# Designing a minibinder for the edge of a sheet

How do you hold on to a protein by an exposed β-strand? Its backbone offers hydrogen bonds to a partner in the right register, but water can make those too. Its side chains pose a second problem when, as here, acids, amides and an aromatic ring sit side by side, each with different chemical needs.

Our target was a DUF3168 domain-containing protein from Pseudomonadota. The binding effects and structures that follow all came from prediction, and none should be taken as an experimental result.

Target sequence: MTKVSVFPAIKNLLKENVTLYGFVPPDARPPYVVYEERGQTWGFPDVTRGTVSFGLKILSTYKGAQEINQMIALLKGKLEGCEVTLEPRLKGLFRFIHQDTEFKNDAITREAVLEFQLMVRK

Starting minibinder, 67 residues: GFYIEGYRVEVLRERDRDGRPLVRVEKGGNRYRFPMKSTAPVDLDDPEDLRRVRREVREFIRLLKEN

Co-folded model of the target and the binder:
Amino acid sequence: MTKVSVFPAIKNLLKENVTLYGFVPPDARPPYVVYEERGQTWGFPDVTRGTVSFGLKILSTYKGAQEINQMIALLKGKLEGCEVTLEPRLKGLFRFIHQDTEFKNDAITREAVLEFQLMVRK
Amino acid sequence: GFYIEGYRVEVLRERDRDGRPLVRVEKGGNRYRFPMKSTAPVDLDDPEDLRRVRREVREFIRLLKEN
Repeated sequence: MTKVSVFPAIKNLLKENVTLYGFVPPDARPPYVVYEERGQTWGFPDVTRGTVSFGLKILSTYKGAQEINQMIALLKGKLEGCEVTLEPRLKGLFRFIHQDTEFKNDAITREAVLEFQLMVRK
Repeated sequence: GFYIEGYRVEVLRERDRDGRPLVRVEKGGNRYRFPMKSTAPVDLDDPEDLRRVRREVREFIRLLKEN
């Protein structure tokens, strides 16, 4: 099995700042963040290096832009350029890729998806 | 697309769940999408449609800046 678990490291980094879910419970209340894995690729022939691609989806119901924009900035600030240890011999470096924020037609709901990569090495 | 206040503007082919055309505005790697108020098609070669899009985009940018 070549896949690694990244969610626990992200949860640890963000635990003081946001509610983070891997699976959104039915009674979840905004604002919150959802981890969404996109995939993992590992190098060939150098299998000691890999990339985990994932998204962080922010849900906000604050009428306006301040809450969603502040949360975007917070997540970017916490992760961009941050190094973590995933396992004793596995390091990762977070890189922000882009964000896309949708203002929903209900005039209240804002949904932002921040795309990241974690560049891993053994 | 075209520019308003430094934002690159594009009317997307996508529509929201109620059939309203989606508009994307982008500046400095930050991308936002919002629905037009009407379900009417947008033809940017039609001066009335262009005025309508520009008006709604300016309103959206004001929301981003003021709240």

In the starting model, the binder's fourth strand paired with the target strand running from Q99 to F103. The binder's helix reached toward target G64, A65 and Q66, and a binder loop approached target N105. A script chose the mutations, always applying them to the running best.

## 1. G29T, R33Q and L63F

With G29T, R33Q and L63F together, predicted affinity decreased sharply, and the binder could not be placed reliably. Binder G29 had only grazed target Q99, but R33 had formed salt bridges with target D100 and E102, and L63 had rested against target G64 and F103. Losing the charge or crowding the helix could have hurt, though this trial could not separate the causes. We kept the starting design.

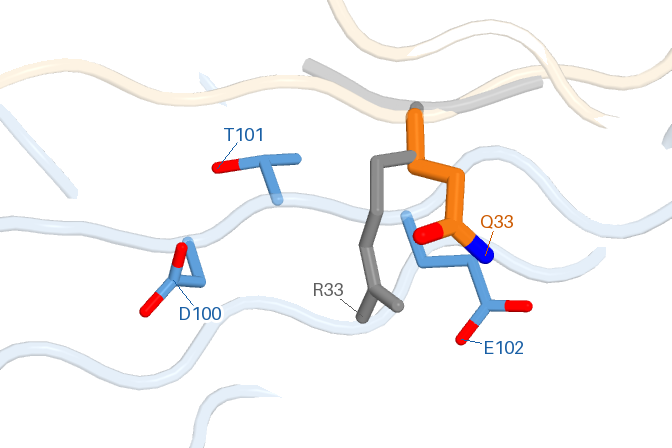
R33Q beside target D100, T101 and E102, with the old side chain in gray, the new one in orange and target residues in blue. Each close-up shows one of several predicted models, with close polar atoms joined by dashes; the text counts only contacts that most of the models share.

## 2. F60N

The single mutation F60N weakened the modelled interaction and was dropped. Binder F60, on the helix, had leaned against target F103, and with asparagine no dependable complex emerged. A small polar amide was presumably a poor substitute for a broad, nonpolar ring.

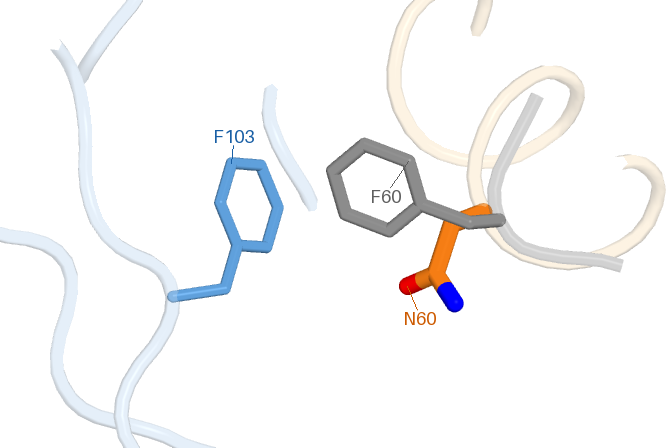
F60N next to target F103.

## 3. Y32T

Y32T scored far below the running best, leaving the binding arrangement uncertain. From the pairing strand, binder Y32 had covered target T101 and F103 and hydrogen-bonded to target N69. Threonine suits strands and has a hydroxyl too, so the likely trouble was its lack of reach and aromatic surface. Tyrosine stayed.

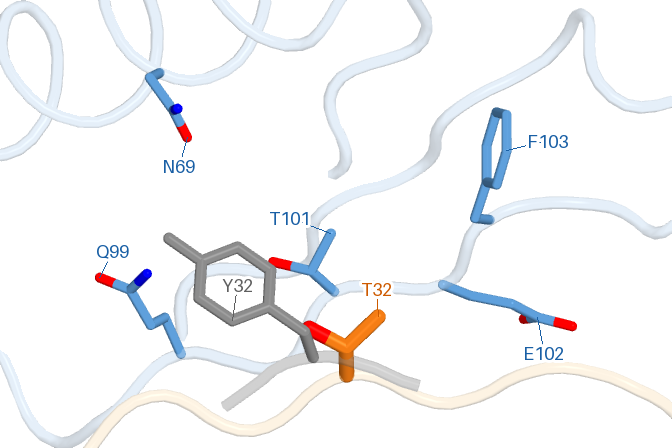
Y32T among target N69, Q99, T101, E102 and F103.

## 4. E14S, G28N and R52E

Predicted binding was essentially unchanged by E14S, G28N and R52E. None of these binder positions, two in loops and one on the helix, kept in touch with the target before or after. The set was tolerated, charge reversal included, but was not adopted.

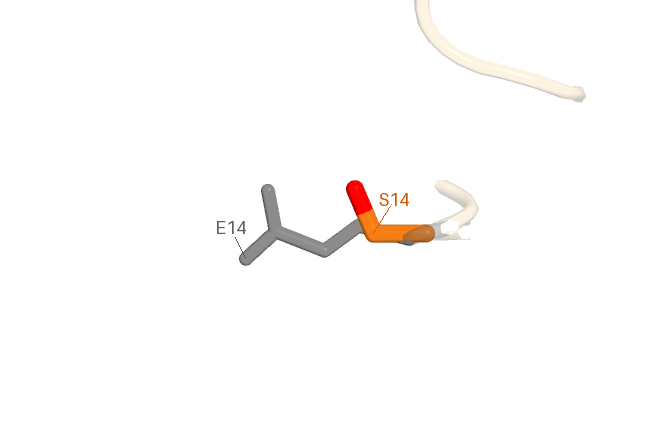
E14S, with no target residue near enough to draw.

## 5. F60V

After F60V, predicted affinity decreased. Valine no longer reached target F103. Elsewhere, binder R33 lost its close fit against target E102, and binder N67 lost its contact with target G64 and its backbone hydrogen bond to Q66. Since both valine and asparagine fell short, being nonpolar was apparently not enough: size seemed to matter too. We retained phenylalanine.

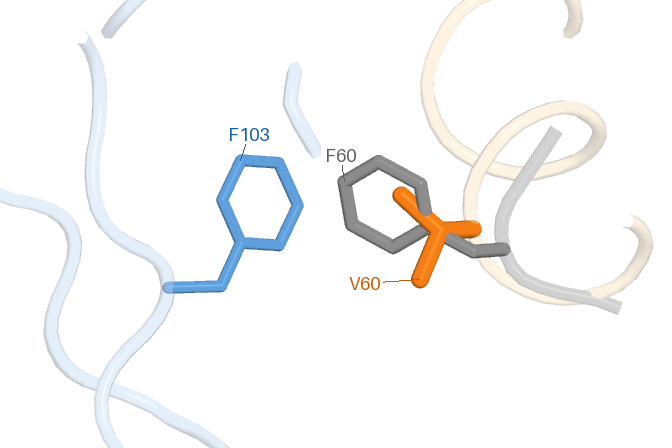
F60V alongside target F103.

## 6. R33S

R33S made predicted binding weaker, and the model no longer settled on a trustworthy complex. Binder R33 had paired its backbone with target T101 and F103 while its side chain engaged the acids D100 and E102. Serine can offer the same backbone groups, so the loss pointed to arginine's length and charge. The starting design remained the running best.

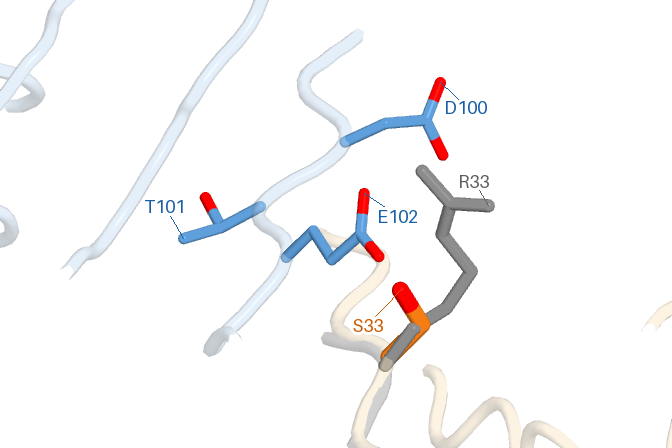
R33S facing target D100, T101 and E102.

## 7. R20Y, D45A and E56R

The combination R20Y, D45A and E56R increased predicted affinity. In the binder loop, R20 had merely brushed target N105, whereas tyrosine settled against it, as a flat ring can against an amide. Positions 45 and 56 stayed clear of the target.

Binder Y32 also gained close contact with target N69, while binder D18 lost its hydrogen bond to N105 and L64 eased away from target F103. The new tyrosine was a plausible contributor, but no variant isolated it. All three mutations entered the running best.

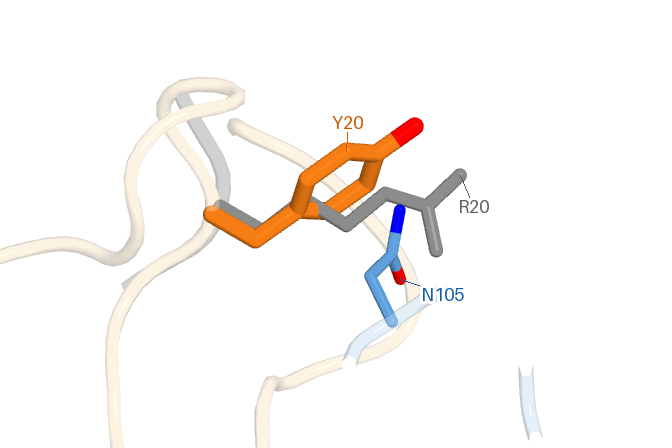
R20Y near target N105.

## 8. V57A

V57A scored level with the running best. Neither valine nor alanine at this binder helix position made lasting contact with the target, which may be why trimming it mattered little. It was not carried forward.

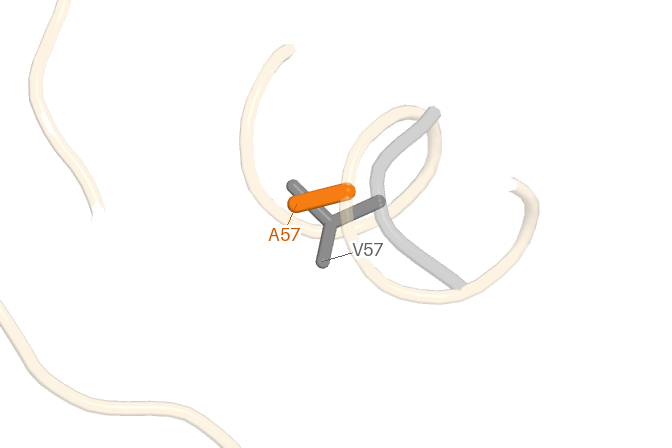
V57A, with no target residue close enough to appear.

## 9. D18S

With D18S, the modelled interaction hardly changed. Aspartate and serine both only skimmed target N105 from the binder loop, suggesting that the charge contributed little. Binder Y32 lost its snug contact with target N69 at no evident cost. We kept D18.

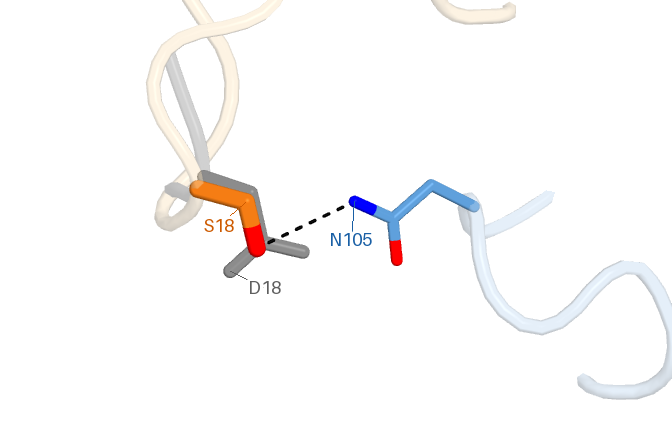
D18S close to target N105.

## 10. R24P

Predicted binding became stronger with R24P, which joined the running best. Binder R24, on the third strand, had formed a salt bridge with target D100, and proline made no sustained target contact. Binder R31 gained a hydrogen bond to target Q99 involving the backbone, though it fitted less closely against D100, and binder Y32 drew back from target N69.

Why would giving up a salt bridge help? Binder R31 and R33 already served D100, so R24 may have been redundant, and proline may have favored a useful local shape. The contacts alone did not settle it.

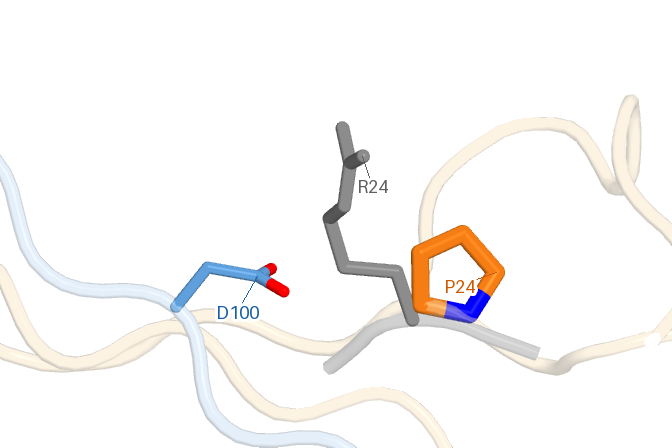
R24P with target D100.

## 11. D16E, F60H and E66Q

Combining D16E, F60H and E66Q left predicted binding much weaker, with no credible placement of the binder. Binder D16 had lightly touched target E102 and N105, and E66 had made no persistent contact. Histidine put a smaller, more polar ring where F60 had met target F103. The earlier substitutions made that the natural suspect, although a longer acid near E102 could also have hurt. All three were discarded.

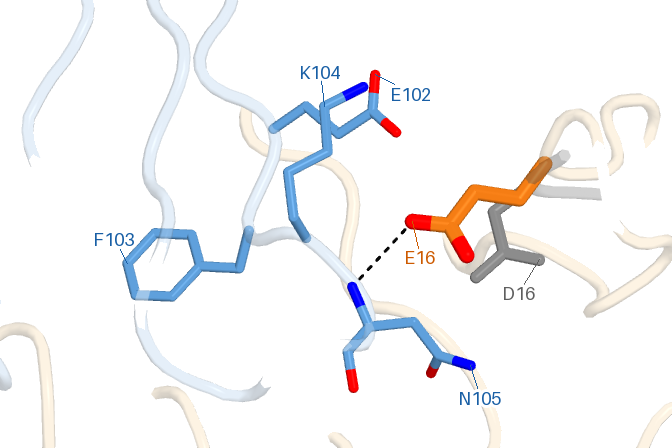
D16E near target E102, F103, K104 and N105.

## 12. D18S

D18S, now on the design carrying P24, left predicted affinity about where it was. This time binder S18 hydrogen-bonded to target N105, as did binder D16, while Y20 lost its close contact with that residue. The loop seemed to trade one way of holding N105 for another, and the running best stood.

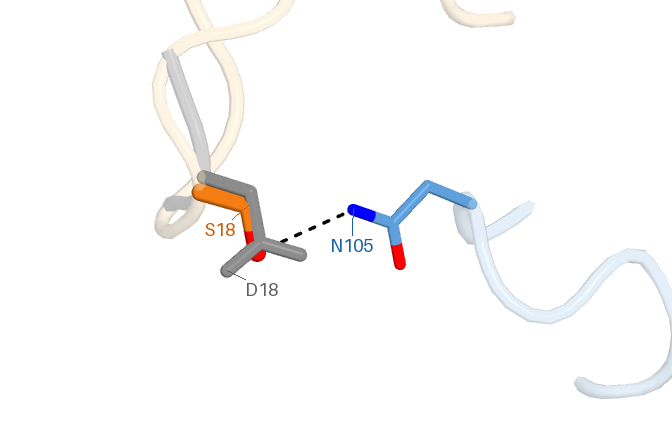
D18S beside target N105.

## 13. N30D, M36H and D43S

The modelled interaction got weaker with N30D, M36H and D43S, so none was kept. Binder N30 had made glancing contact with target K76 and Q99, and aspartate retained only the latter, forming no salt bridge with the lysine. Loop positions 36 and 43 remained off the interface. Binder R31 regained its fit against target D100 but lost its hydrogen bond to Q99. That end of the strand pairing may have been disturbed, though no single mutation could be blamed.

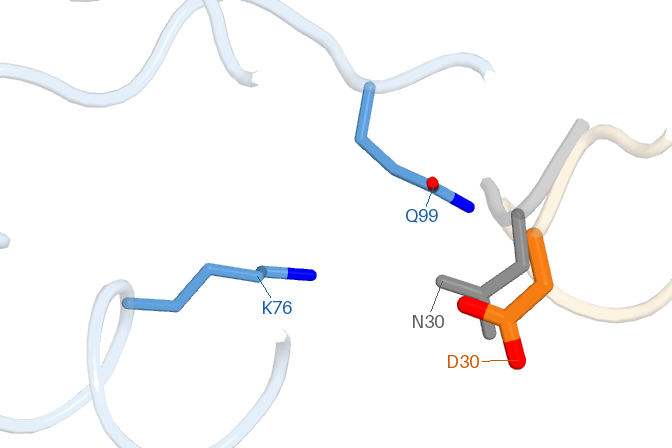
N30D with target K76 and Q99.

## 14. P35K

P35K caused a large decrease in predicted affinity and left the binder's position unresolved. Binder P35, at the end of the pairing strand, had nestled against target N105. Lysine replaced a compact ring that restrains the backbone with a flexible, charged chain, not far from target K104. Lost shape or charge repulsion could explain the result. Proline stayed.

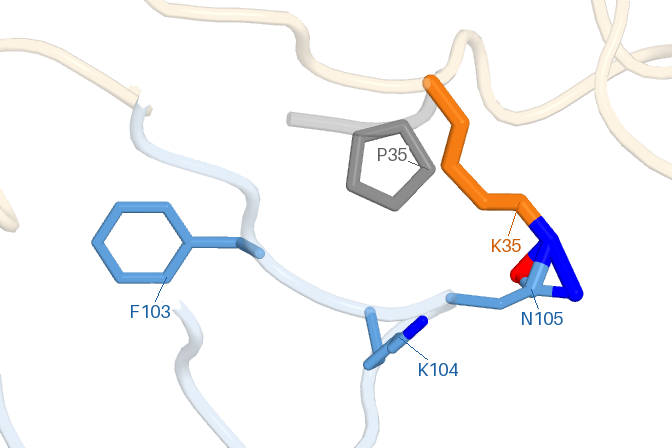
P35K next to target F103, K104 and N105.

## 15. L64M

L64M scored above the running best and was adopted. On the binder helix, methionine touched target A65, N69 and F103 just as lightly as leucine had. The gains appeared along the strand: binder N30 closed against target Q99, and binder R31 gained a backbone-to-backbone hydrogen bond with Q99 and a closer fit against D100. The more flexible side chain may have let the binder seat better, but its own contacts offered no explanation.

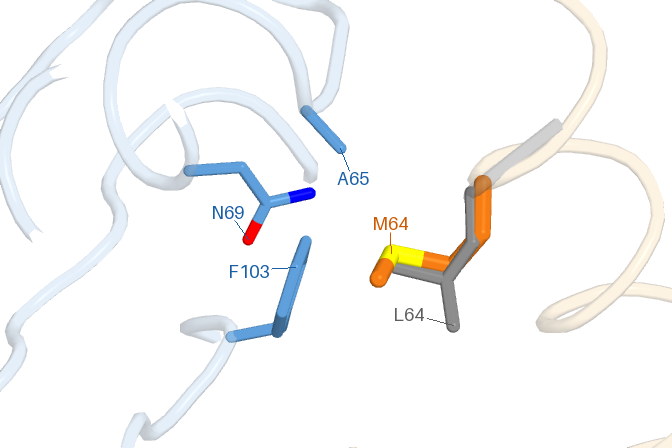
L64M among target A65, N69 and F103.

## 16. D46N

D46N made no appreciable difference to predicted binding. This binder loop position was away from the target whether charged or neutral. Binder R31 loosened against target D100, apparently without consequence, and the running best was unchanged.

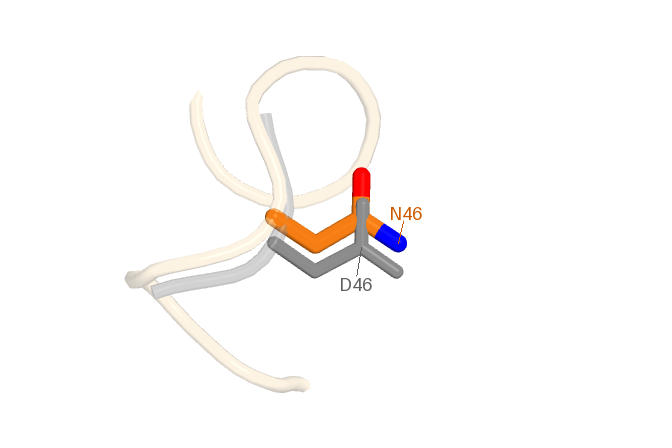
D46N, with no target residue within drawing range.

## 17. D18S

On the design carrying M64, D18S again scored about even with the running best. Binder S18 and D16 hydrogen-bonded to target N105, and Y20 gave up its close contact there. As before, extra hydrogen bonds brought no net predicted gain, and we left D18 in place.

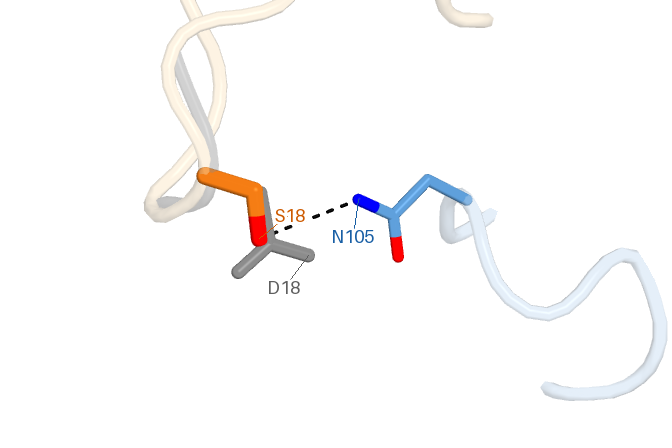
D18S and target N105.

## What this target wants from a binder

The overall best came from trial 15 and carried R20Y, R24P, D45A, E56R and L64M. It scored far above the starting design, with a confidently predicted interface.

Final sequence: GFYIEGYRVEVLRERDRDGYPLVPVEKGGNRYRFPMKSTAPVDLADPEDLRRVRRRVREFIRLMKEN

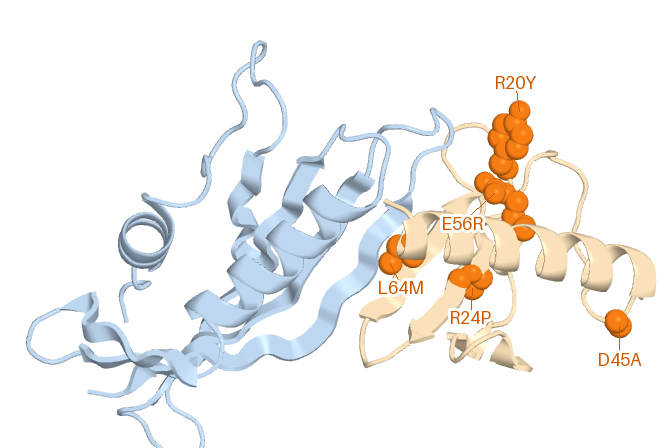
The final complex, with the target in pale blue, the binder in pale orange and side chains that differ from the start as orange spheres.

The predictions favored a binder strand paired with target Q99, T101 and F103 through the backbones of R31 and R33, with those long, positive side chains meeting the target's acids: both at D100, and R33 also at E102. Between them, binder position 32 favored a large aromatic residue over target T101, and beside them N30 lay against Q99.

On the helix, the models preferred phenylalanine at binder position 60 against target F103, and methionine over leucine at 64. Binder L63 covered target G64 and F103, while N67 met G64 and the backbone of Q66. At target N105, the best design offered the compact ring of P35 and the flat ring of Y20, although the tyrosine's individual contribution remained unproven.

The predictions argued against shrinking binder positions 32 or 60, stripping the length and charge from 33, or putting lysine at 35. They also cautioned against judging a design by its tally of polar contacts: added hydrogen bonds to target N105 brought no gain, while proline at binder position 24 was favored over an arginine that made a salt bridge.